Client: The site I want to cover mixes greasy patches with tyrosines, lysines and an arginine. A binder has to bury oily side chains there and still answer the positive charges. The target is a DUF4428 domain-containing protein from Bombilactobacillus mellifer, possibly just one domain of it.

Target sequence: MKQCILCHCRLGLVKFKSRAGWVCKQCYALVSLNYTQTITNLDWPQLQALYHQQTARQTLEPQEFVITRRINQYILLDDTHQLLCLPNNVKFSGAELAPEYFQYHMLRQSYLEQQTRTQASLVCKNIIVQLKFQDTATVQQRAIVLVPKPIDIHSLIYATQLKVAHQLLATLHQIATPS

Starting minibinder, 70 residues: QDVDDEFQELLKLLHKMKKNGASEKLMKKAARIIKKMVKRISEEDVSDLLDLVGEISPKAHRYFLENMAQ

A model of the two together, with the target as the first chain:
């Protein structure tokens, strides 16, 4: 059984090799400088230095957005400042938009939206999580697209993405509820 | 073919797309590898794989999901 040499978590398929051993996805995001470099040729002292530098930088530099929770690449949360980030919200095919930030109190509604098709006797559905934001009179709607075109509801990809959609909804409902 | 080797090939493509942009040619290559891999790995590994793809290249992630039925 392989473990991350930096955080000691158990490793599955998604793991990254260095000269000093295997690194998990979370630690790789740090030591790869947000995926701008690989670590294949890094030894232990180099990995430790990068890890501590990235951790220390986040501690010493006050930032407007501190990631405290995330759900895959779909949302980032800063519970300290009560901010939600939609990091790669693509509104148009093939185009990426800059990250968008919303305060928790602006989130009025989130819900699952699905279109159903029957194709060759298979029930197929897409998966979209809709978010409605409102600050005073302005209403803004955003979509998190987990399955853009209907696919077989019995497929592994559908099951995987539906679990993420439910996790998104549970988290979004939690942050929209005053405690 | 070993799933770990396929993951390493996919990772190289993802880094290339991060550095140079996600051309349709690169996204097609990545999608073919992902399609092969997801048939042979656990549900937990599929979730981790799709998350990684989306974190490195949102375009490649969207491209794969839109083209799964081919």
């Amino acid at each position: 059984m392989k473990q991350c040499i930096l955080c000691h978590c158990r490793l599955g398929l998604v793991k990254f090799k260095s000269r000093a051993g295997w690194v998990c996805k979370q630690c790789y995001a740090l030591v790869s400088l947000n995926y701008t470099q690989t670590i294949t040729n890094l030894d232990w002292p180099q990995l430790q230095a990068l890890y501590h530098q990235q951790t220390a930088r986040q501690t010493l530099e006050p930032q407007e957005f501190v990631i405290t929770r995330r759900i895959n690449q779909y949302i980032l949360l800063d519970d300290t400042h009560q901010l939600l980030c939609l990091p790669n919200n693509v509104k148009f095919s093939g185009a990426e938009l800059a990250p968008e930030y919303f305060q928790y109190h602006m989130l009025r509604q989130s819900y699952l939206e699905q279109q159903t098709r029957t194709q060759a006797s298979l029930v197929c559905k897409n998966i979209i999580v809709q978010l409605k934001f409102q600050d005073t009179a302005t209403v803004q709607q955003r979509a998190i697209v987990l399955v853009p075109k209907p696919i077989d509801i019995h497929s592994l990809i559908y099951a995987t993405q539906l679990k993420v959609a439910h996790q998104l909804l549970a988290t979004l409902h939690q942050i929209a509820t005053p405690s | 073919q070993d799933v770990d080797d396929e993951f390493q090939e996919l990772l190289k493509l993802l880094h290339k797309m991060k550095k140079n942009g996600a051309s349709e040619k690169l996204m097609k290559k990545a999608a073919r590898i992902i399609k092969k891999m997801v048939k042979r790995i656990s549900e937990e590994d599929v979730s981790d794989l799709l998350d990684l793809v989306g974190e490195i290249s949102p375009k490649a992630h969207r491209y794969f999901l839109e083209n799964m039925a081919q």

What holds the starting design in place?

Consultant: Everything here, structures and effects alike, is computed, not measured at the bench. In the model, the binder's Phe7 and Leu11 (helix 1) and Leu52 (helix 3) cover the target's Phe16. His15 and Ile56 meet Tyr35, and Phe64 and Met68 on helix 4 meet Ile157. Among the acids, Asp4 pairs with Lys15, Glu43 with Lys163, Asp51 with Lys25 and Glu55 with Arg70.

Client: Trial 1 combines Lys18→Leu on helix 1 with Leu52→Arg and Ile56→Met on helix 3. What are these mutations likely to do to binding?

Consultant: Likely diminish it, by prediction, so the starting design stays the reference. Leu52 packs on Phe16, Lys25 and Tyr35, Ile56 packs on Tyr35, and Lys18 only grazes Asn34 and Tyr35. The model gives no reliable placement for the replacements. One plausible factor is Arg52, which brings positive charge towards Lys25.

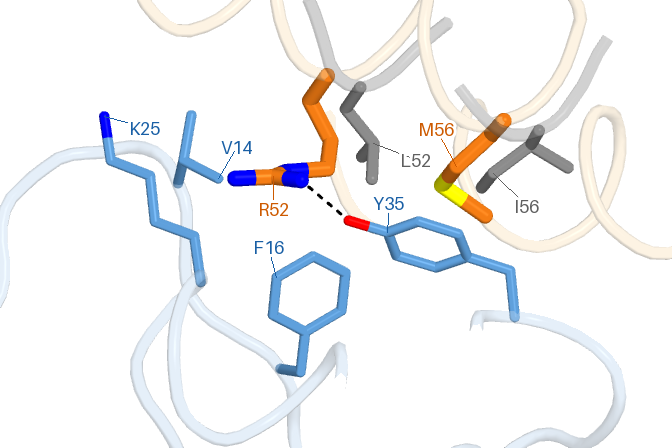
Close-up of Leu52→Arg and Ile56→Met, old side chains gray and new ones orange, with target residues Val14, Phe16, Lys25 and Tyr35 in blue. Each close-up shows one of several predicted models, with close polar atoms joined by dashes; the text counts only contacts that most of the models share.

Client: Trial 2 is on helix 4: His61→Leu with Glu66→Val. Does this variant bind the target more tightly than the reference does?

Consultant: No, just as tightly, as far as the prediction can tell; the reference is unchanged. His61 hydrogen-bonds to the target's Gln73 and Glu66 packs on Pro148. The new side chains have no dependable pose, so the contacts can't explain the tie.

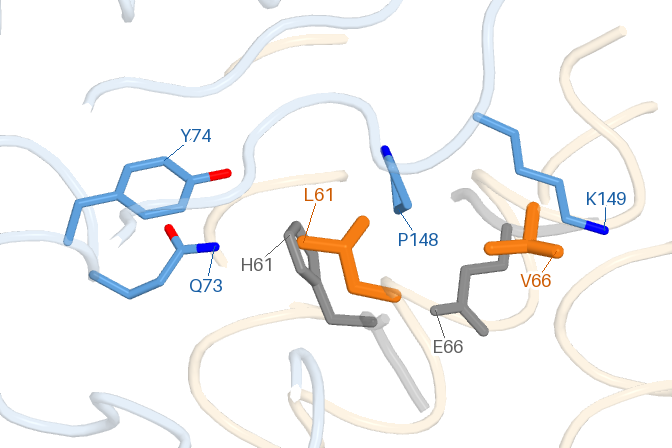
Close-up of His61→Leu and Glu66→Val with target residues Gln73, Tyr74, Pro148 and Lys149.

Client: Trial 3 pairs Ser47→Glu on helix 3 with His61→Ala on helix 4. Say what they do to the interaction with the target.

Consultant: Nothing notable; the interaction is predicted to hold, and the reference remains the starting design. Ser47 merely brushes Asn72 and Thr160, while His61 has its hydrogen bond to Gln73. Again the new residues can't be placed with confidence. Since His61 is also replaced in trial 2 without a predicted loss, that hydrogen bond may matter little.

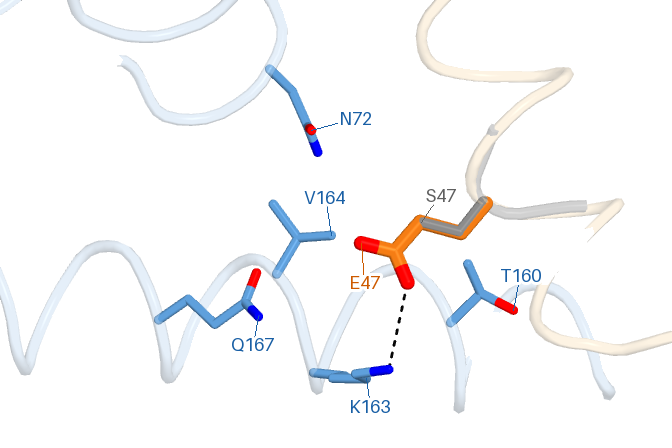
Close-up of Ser47→Glu with target residues Asn72, Thr160, Lys163, Val164 and Gln167.

Client: I'm tempted to drop trial 4 from the panel: Leu11→Pro on helix 1, with Asp45→Gln and Asp51→Thr on helix 3. Would that mean missing a better binder?

Consultant: No, it is predicted to bind about the same, and the reference stays put. The binder settles in a different pose, though. Leu11 loses Phe16, and Asp45 loses both its packing on Leu13 and its hydrogen bond to that residue's backbone. Asp51 gives up Lys25, Asn72 and the backbone of Gln73, and Thr51 packs on Thr38 instead. With the whole pose changed, the tie says little about any single position.

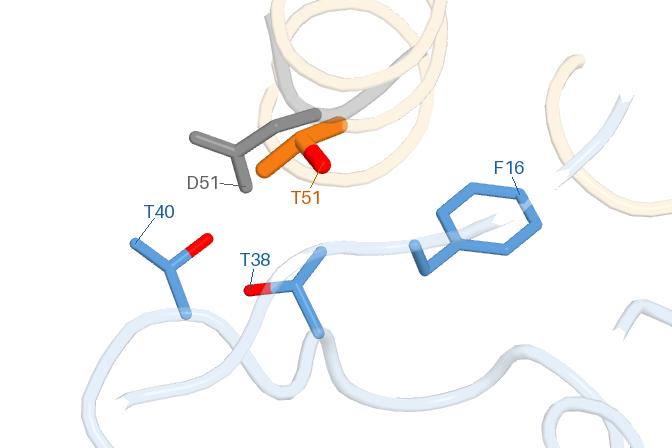
Close-up of Asp51→Thr, the old binder laid onto the new pose, with target residues Phe16, Thr38 and Thr40.

Client: Trial 5 changes two oily residues on helix 4, Leu65→Met and Met68→Leu. Does the variant bind the target less or more avidly than the reference?

Consultant: More avidly, by prediction, so both mutations carry forward into a new reference. Leu65 touches only Pro148, whereas Met65 reaches Pro148, Ile157 and Gln161. Leu68 keeps Met68's packing on Ile151 and Ile157. The longer, flexible methionine probably covers more of this greasy surface, although the two changes aren't tested apart.

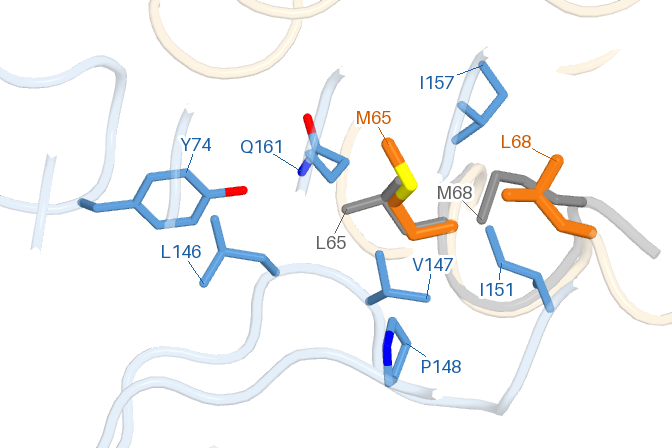
Close-up of Leu65→Met and Met68→Leu with target residues Tyr74, Leu146, Val147, Pro148, Ile151, Ile157 and Gln161.

Client: Trial 6 puts Glu43→Ser and Ile56→Trp on helix 3. What's that likely to do to binding?

Consultant: Likely diminish it, the model predicts; the trial 5 design remains the reference. There, Glu43 packs on Leu156 and Ile56 on Tyr35. Neither new residue gets a trustworthy pose. Tryptophan may simply be too bulky for the space that isoleucine fills beside Tyr35.

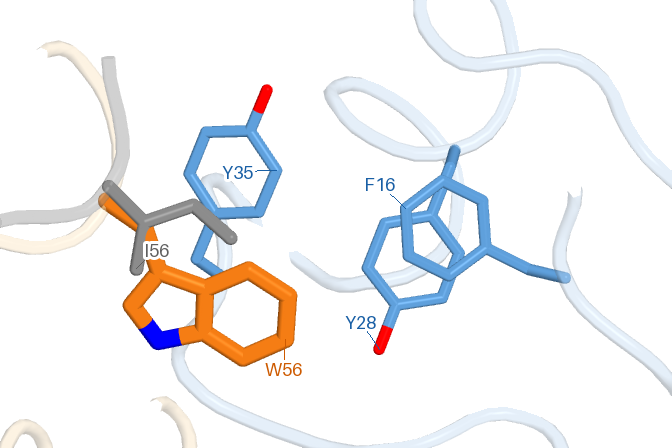
Close-up of Ile56→Trp with target residues Phe16, Tyr28 and Tyr35.

Client: In trial 7, Glu55→Ile on helix 3 joins Met65→Lys on helix 4. Does this variant bind more tightly than the reference?

Consultant: No, less tightly, by prediction, and the reference stands. Glu55 has a salt bridge with Lys25, a hydrogen bond to Tyr35, and packing on Tyr35, Arg70 and Asn72; Ile55 keeps only the packing on Tyr35. Met65 loses Pro148, Ile157 and Gln161, as Lys65 finds no steady contact. The pose also shifts. A charged lysine probably suits that oily patch poorly, but the loss can't be split between the two mutations.

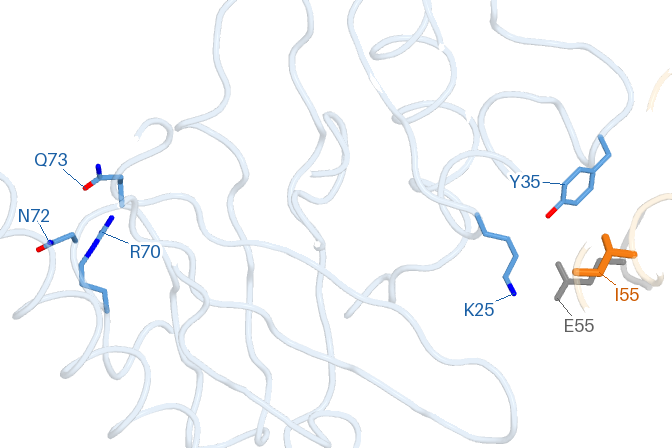
Close-up of Glu55→Ile with target residues Lys25, Tyr35, Arg70, Asn72 and Gln73.

Client: Trial 8 carries four mutations: Asp2→Ser near the start of the chain, Ser47→Glu and Glu55→Trp on helix 3, and Leu68→Tyr on helix 4. Say what they do to the interaction.

Consultant: They tighten it by a large margin, according to the prediction, and all four enter the new reference. Trp55 packs on Tyr35, Arg70, Asn72, Gln73 and Leu76, and hydrogen-bonds to the backbone of Asn72. Glu55's salt bridge with Lys25 goes, but the binder's Asp48 now makes one. Glu47 packs on Thr160 and pairs with Lys163. Tyr68 loses Ile151 and Ile157, and residue 2 touches nothing either way. The broad aromatic ring is a likely contributor, though the set isn't separated.

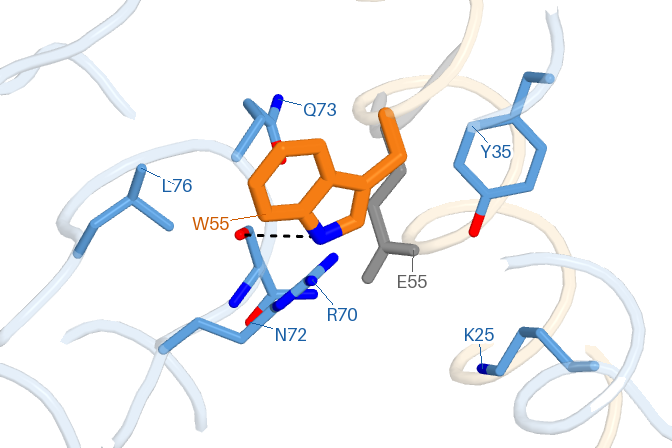
Close-up of Glu55→Trp with target residues Lys25, Tyr35, Arg70, Asn72, Gln73 and Leu76.

Client: I'm tempted to drop trial 9: Lys19→Arg on helix 1, Ala30→Gly on helix 2, Leu49→Val on helix 3 and Gln70→Asn at the chain's end. Would I miss a better binder?

Consultant: No, its predicted binding is about the same, so the trial 8 design stays the reference. Asn70 gains packing on Ile151 and a hydrogen bond to the backbone of Asp152. Meanwhile, His15 loses its packing on Tyr35 and its hydrogen bond to that residue's backbone. Positions 19 and 30 touch nothing before or after, and residue 49 stays marginal near Val14. Gains and losses may cancel.

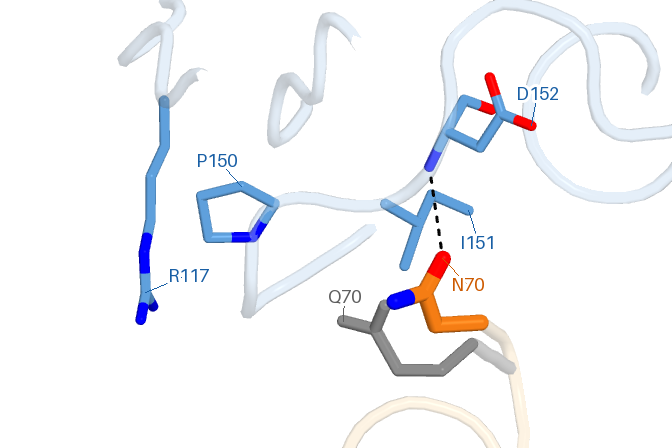
Close-up of Gln70→Asn with target residues Arg117, Pro150, Ile151 and Asp152.

Client: Trial 10 is Leu11→Val on helix 1 with Glu43→Pro at the start of helix 3. Is the variant less or more avid than the reference?

Consultant: More avid, by prediction; both mutations are kept in the new reference. Val11 still packs on Phe16, and Pro43 still packs on Leu156. Elsewhere, Gln8 gains a hydrogen bond to the backbone of Lys15 while Asp45 loses one to the backbone of Leu13. Apolar proline may suit Leu156 better than a charged glutamate, but the contacts barely explain the gain.

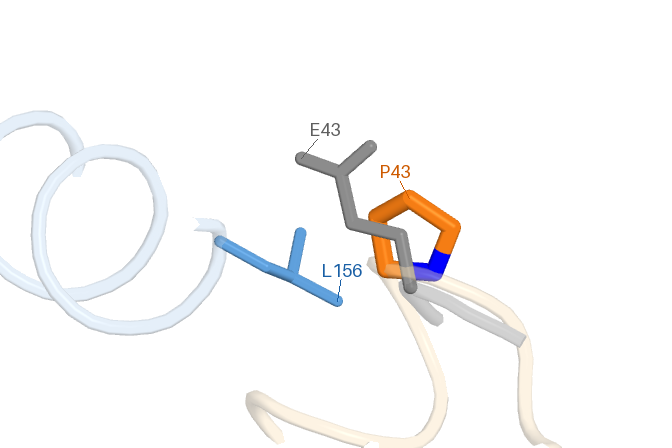
Close-up of Glu43→Pro with target residue Leu156.

Client: Trial 11 returns to helix 4 with Lys59→Ser and Glu66→Asn. What's the likely effect on binding?

Consultant: Likely to diminish it, in the model's view, so the trial 10 design remains the reference. Lys59 packs on Gly94, and Ser59 reaches nothing. Glu66 packs on Pro148 and Lys149; at Asn66 only a hydrogen bond from the binder's own backbone to Lys149 remains. Arg62 also leaves Pro148. The shorter side chains probably cover less surface.

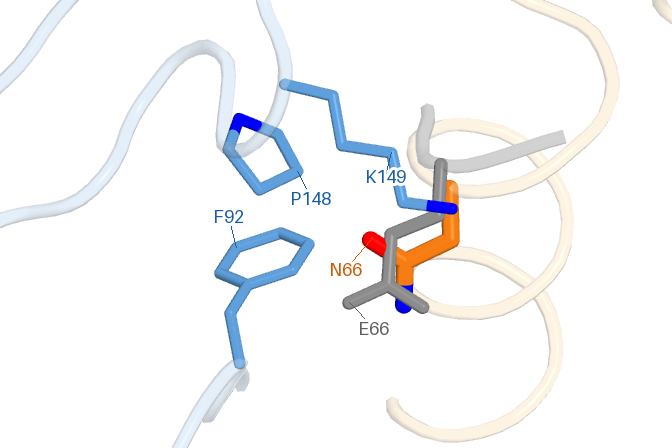
Close-up of Glu66→Asn with target residues Phe92, Pro148 and Lys149.

Client: Trial 12 is Glu47→Asp on helix 3 plus Glu66→Lys on helix 4. Does it bind more tightly than the reference?

Consultant: No, far less tightly, by prediction; the reference holds. Glu47 hydrogen-bonds to Asn72, packs on Thr160 and Val164, and pairs with Lys163. Asp47 keeps only the Asn72 bond. Lys66 retains Lys149 but not Pro148, and Arg62 loses Pro148 too. Aspartate is shorter by one carbon, which may be why Lys163 goes unanswered, but Lys66 could share the blame.

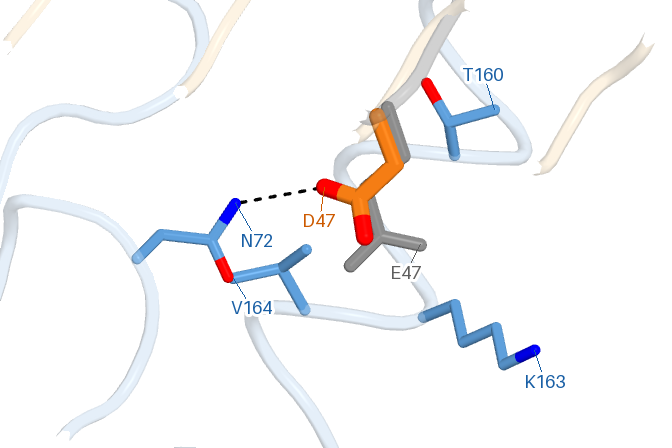
Close-up of Glu47→Asp with target residues Asn72, Thr160, Lys163 and Val164.

Client: Trial 13 has His15→Ile on helix 1 and Asp51→Glu on helix 3. Say what that does to the interaction.

Consultant: Nothing notable; it is predicted to hold, with the reference unchanged. His15 gives up hydrogen bonds to Tyr28 and to the backbone of Tyr35, and Ile15 only skims that surface. Glu51 keeps the salt bridges with Lys25 and Arg70 but drops the hydrogen bond to the backbone of Gln73. Lys19 picks up Thr36, which may compensate in part.

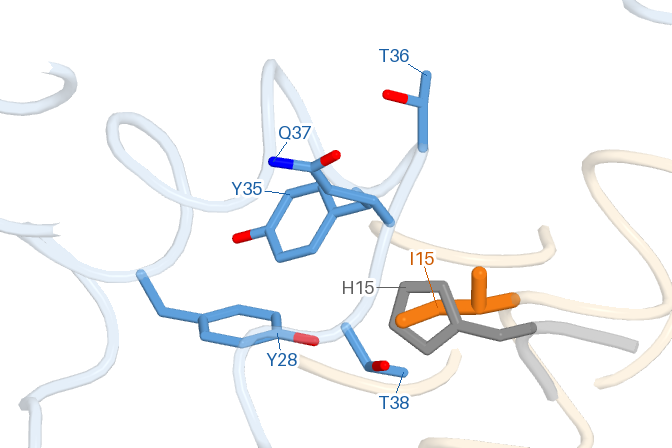
Close-up of His15→Ile with target residues Tyr28, Tyr35, Thr36, Gln37 and Thr38.

Client: Trial 14 could go too: Phe7→Glu on helix 1, Glu47→Ile on helix 3, and Lys59→Asp and Phe64→Leu on helix 4. Would dropping it lose a better binder?

Consultant: No, drop it; predicted binding declines sharply, and the reference stays. Phe7 packs on Leu13, Val14 and Phe16, Glu47 pairs with Lys163, Lys59 touches Gly94 and Phe64 packs on Ile157. None of the replacements has a reliable pose. Putting a charge where Phe7 meets a greasy patch is a plausible cause, but not an isolated one.

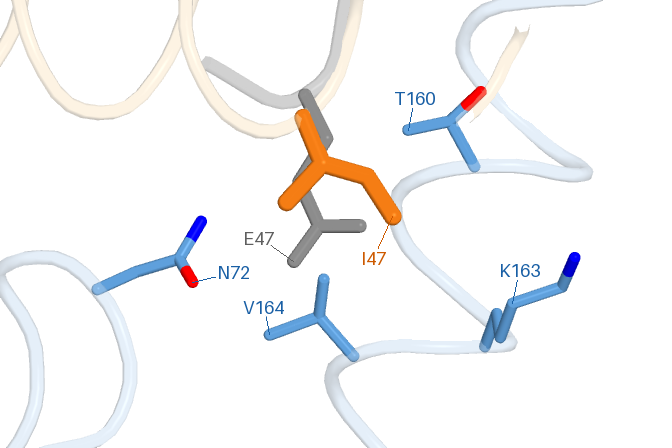
Close-up of Glu47→Ile with target residues Asn72, Thr160, Lys163 and Val164.

Client: Trial 15 takes Ala30→Gly on helix 2, Val46→Leu on helix 3 and Pro58→Thr on helix 4. Less avid than the reference, or more?

Consultant: More avid, by prediction, and all three mutations join the new reference. Val46 packs on Leu156 and Thr160; Leu46 keeps both and adds Ile157. Thr58 gives up Pro58's packing on Val90 and just grazes Gln73 and Asn89, while residue 30 has no contact either way. The larger oily side chain at 46 probably helps, though the trial doesn't prove it.

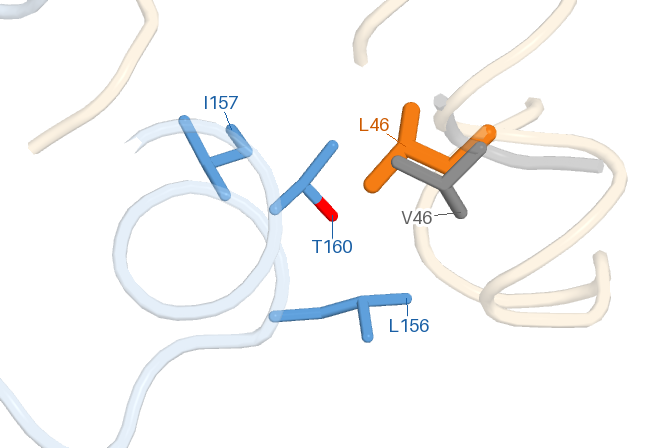
Close-up of Val46→Leu with target residues Leu156, Ile157 and Thr160.

Client: Trial 16 is Lys18→Leu on helix 1, Trp55→Ser and Ile56→Tyr on helix 3, and Lys59→Gln on helix 4. What's it likely to do to binding?

Consultant: Likely diminish it, and by a large margin, the model predicts; the trial 15 design stays the reference. Trp55 packs on Tyr35, Arg70, Gln73 and Leu76, while Ser55 keeps only Tyr35 and adds a backbone hydrogen bond to Lys91. Tyr56 gains a hydrogen bond to Tyr28 and packing on Phe92, and Leu18 packs on Gln37 and Lys91. Residue 59 touches nothing before or after. Those gains evidently don't compensate, perhaps because small serine can't cover what tryptophan did.

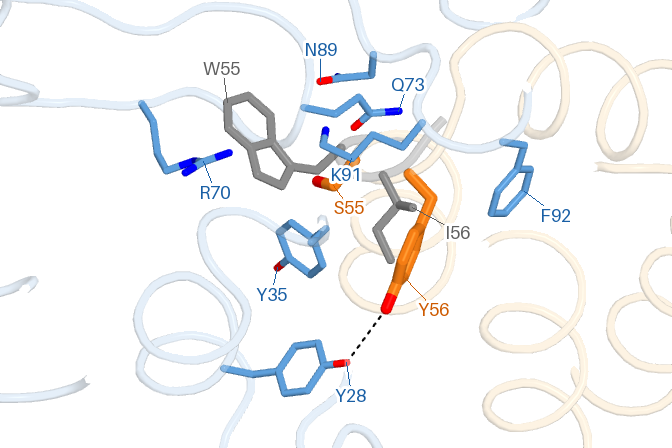
Close-up of Trp55→Ser and Ile56→Tyr with target residues Tyr28, Tyr35, Arg70, Gln73, Asn89, Lys91 and Phe92.

Client: Which design comes out best overall?

Consultant: The trial 15 design, predicted to bind far better than the starting one. Whether it truly binds is unknown.

Best design: QSVDDEFQELVKLLHKMKKNGASEKLMKKGARIIKKMVKRISPEDLEDLLDLVGWISTKAHRYFMENYAQ

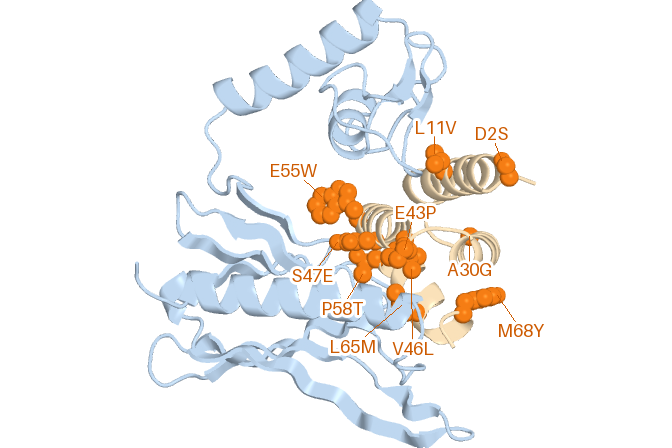
The whole final complex, target in pale blue and binder in pale orange, with side chains that differ from the start as orange spheres.

Client: So what does this target want from a binder?

Consultant: The predictions favor a broad aromatic at 55, over Tyr35, Arg70, Gln73 and Leu76; glutamate, isoleucine and serine all fare worse there, always in company. They favor oily residues at 7, 11, 46 and 52 for the patches around Phe16 and Leu156, and isoleucine at 56, where methionine, tryptophan and tyrosine each appear in losing sets. Methionine looks good at 65, facing Pro148 and Ile157.

For charge, keep glutamate at 47 for Lys163, though its first appearance, in trial 3, brings no gain. An acid at 51 can answer Lys25 and Arg70, but its replacement by threonine is tolerated in a changed pose. Glutamate at 66 seems safer than asparagine or lysine, while valine ties. Positions 15 and 61 look forgiving.

Avoid placing charge on the oily patches, or positive charge near the target's lysines. Most of these mutations were made together, so each lesson is a lead to test singly.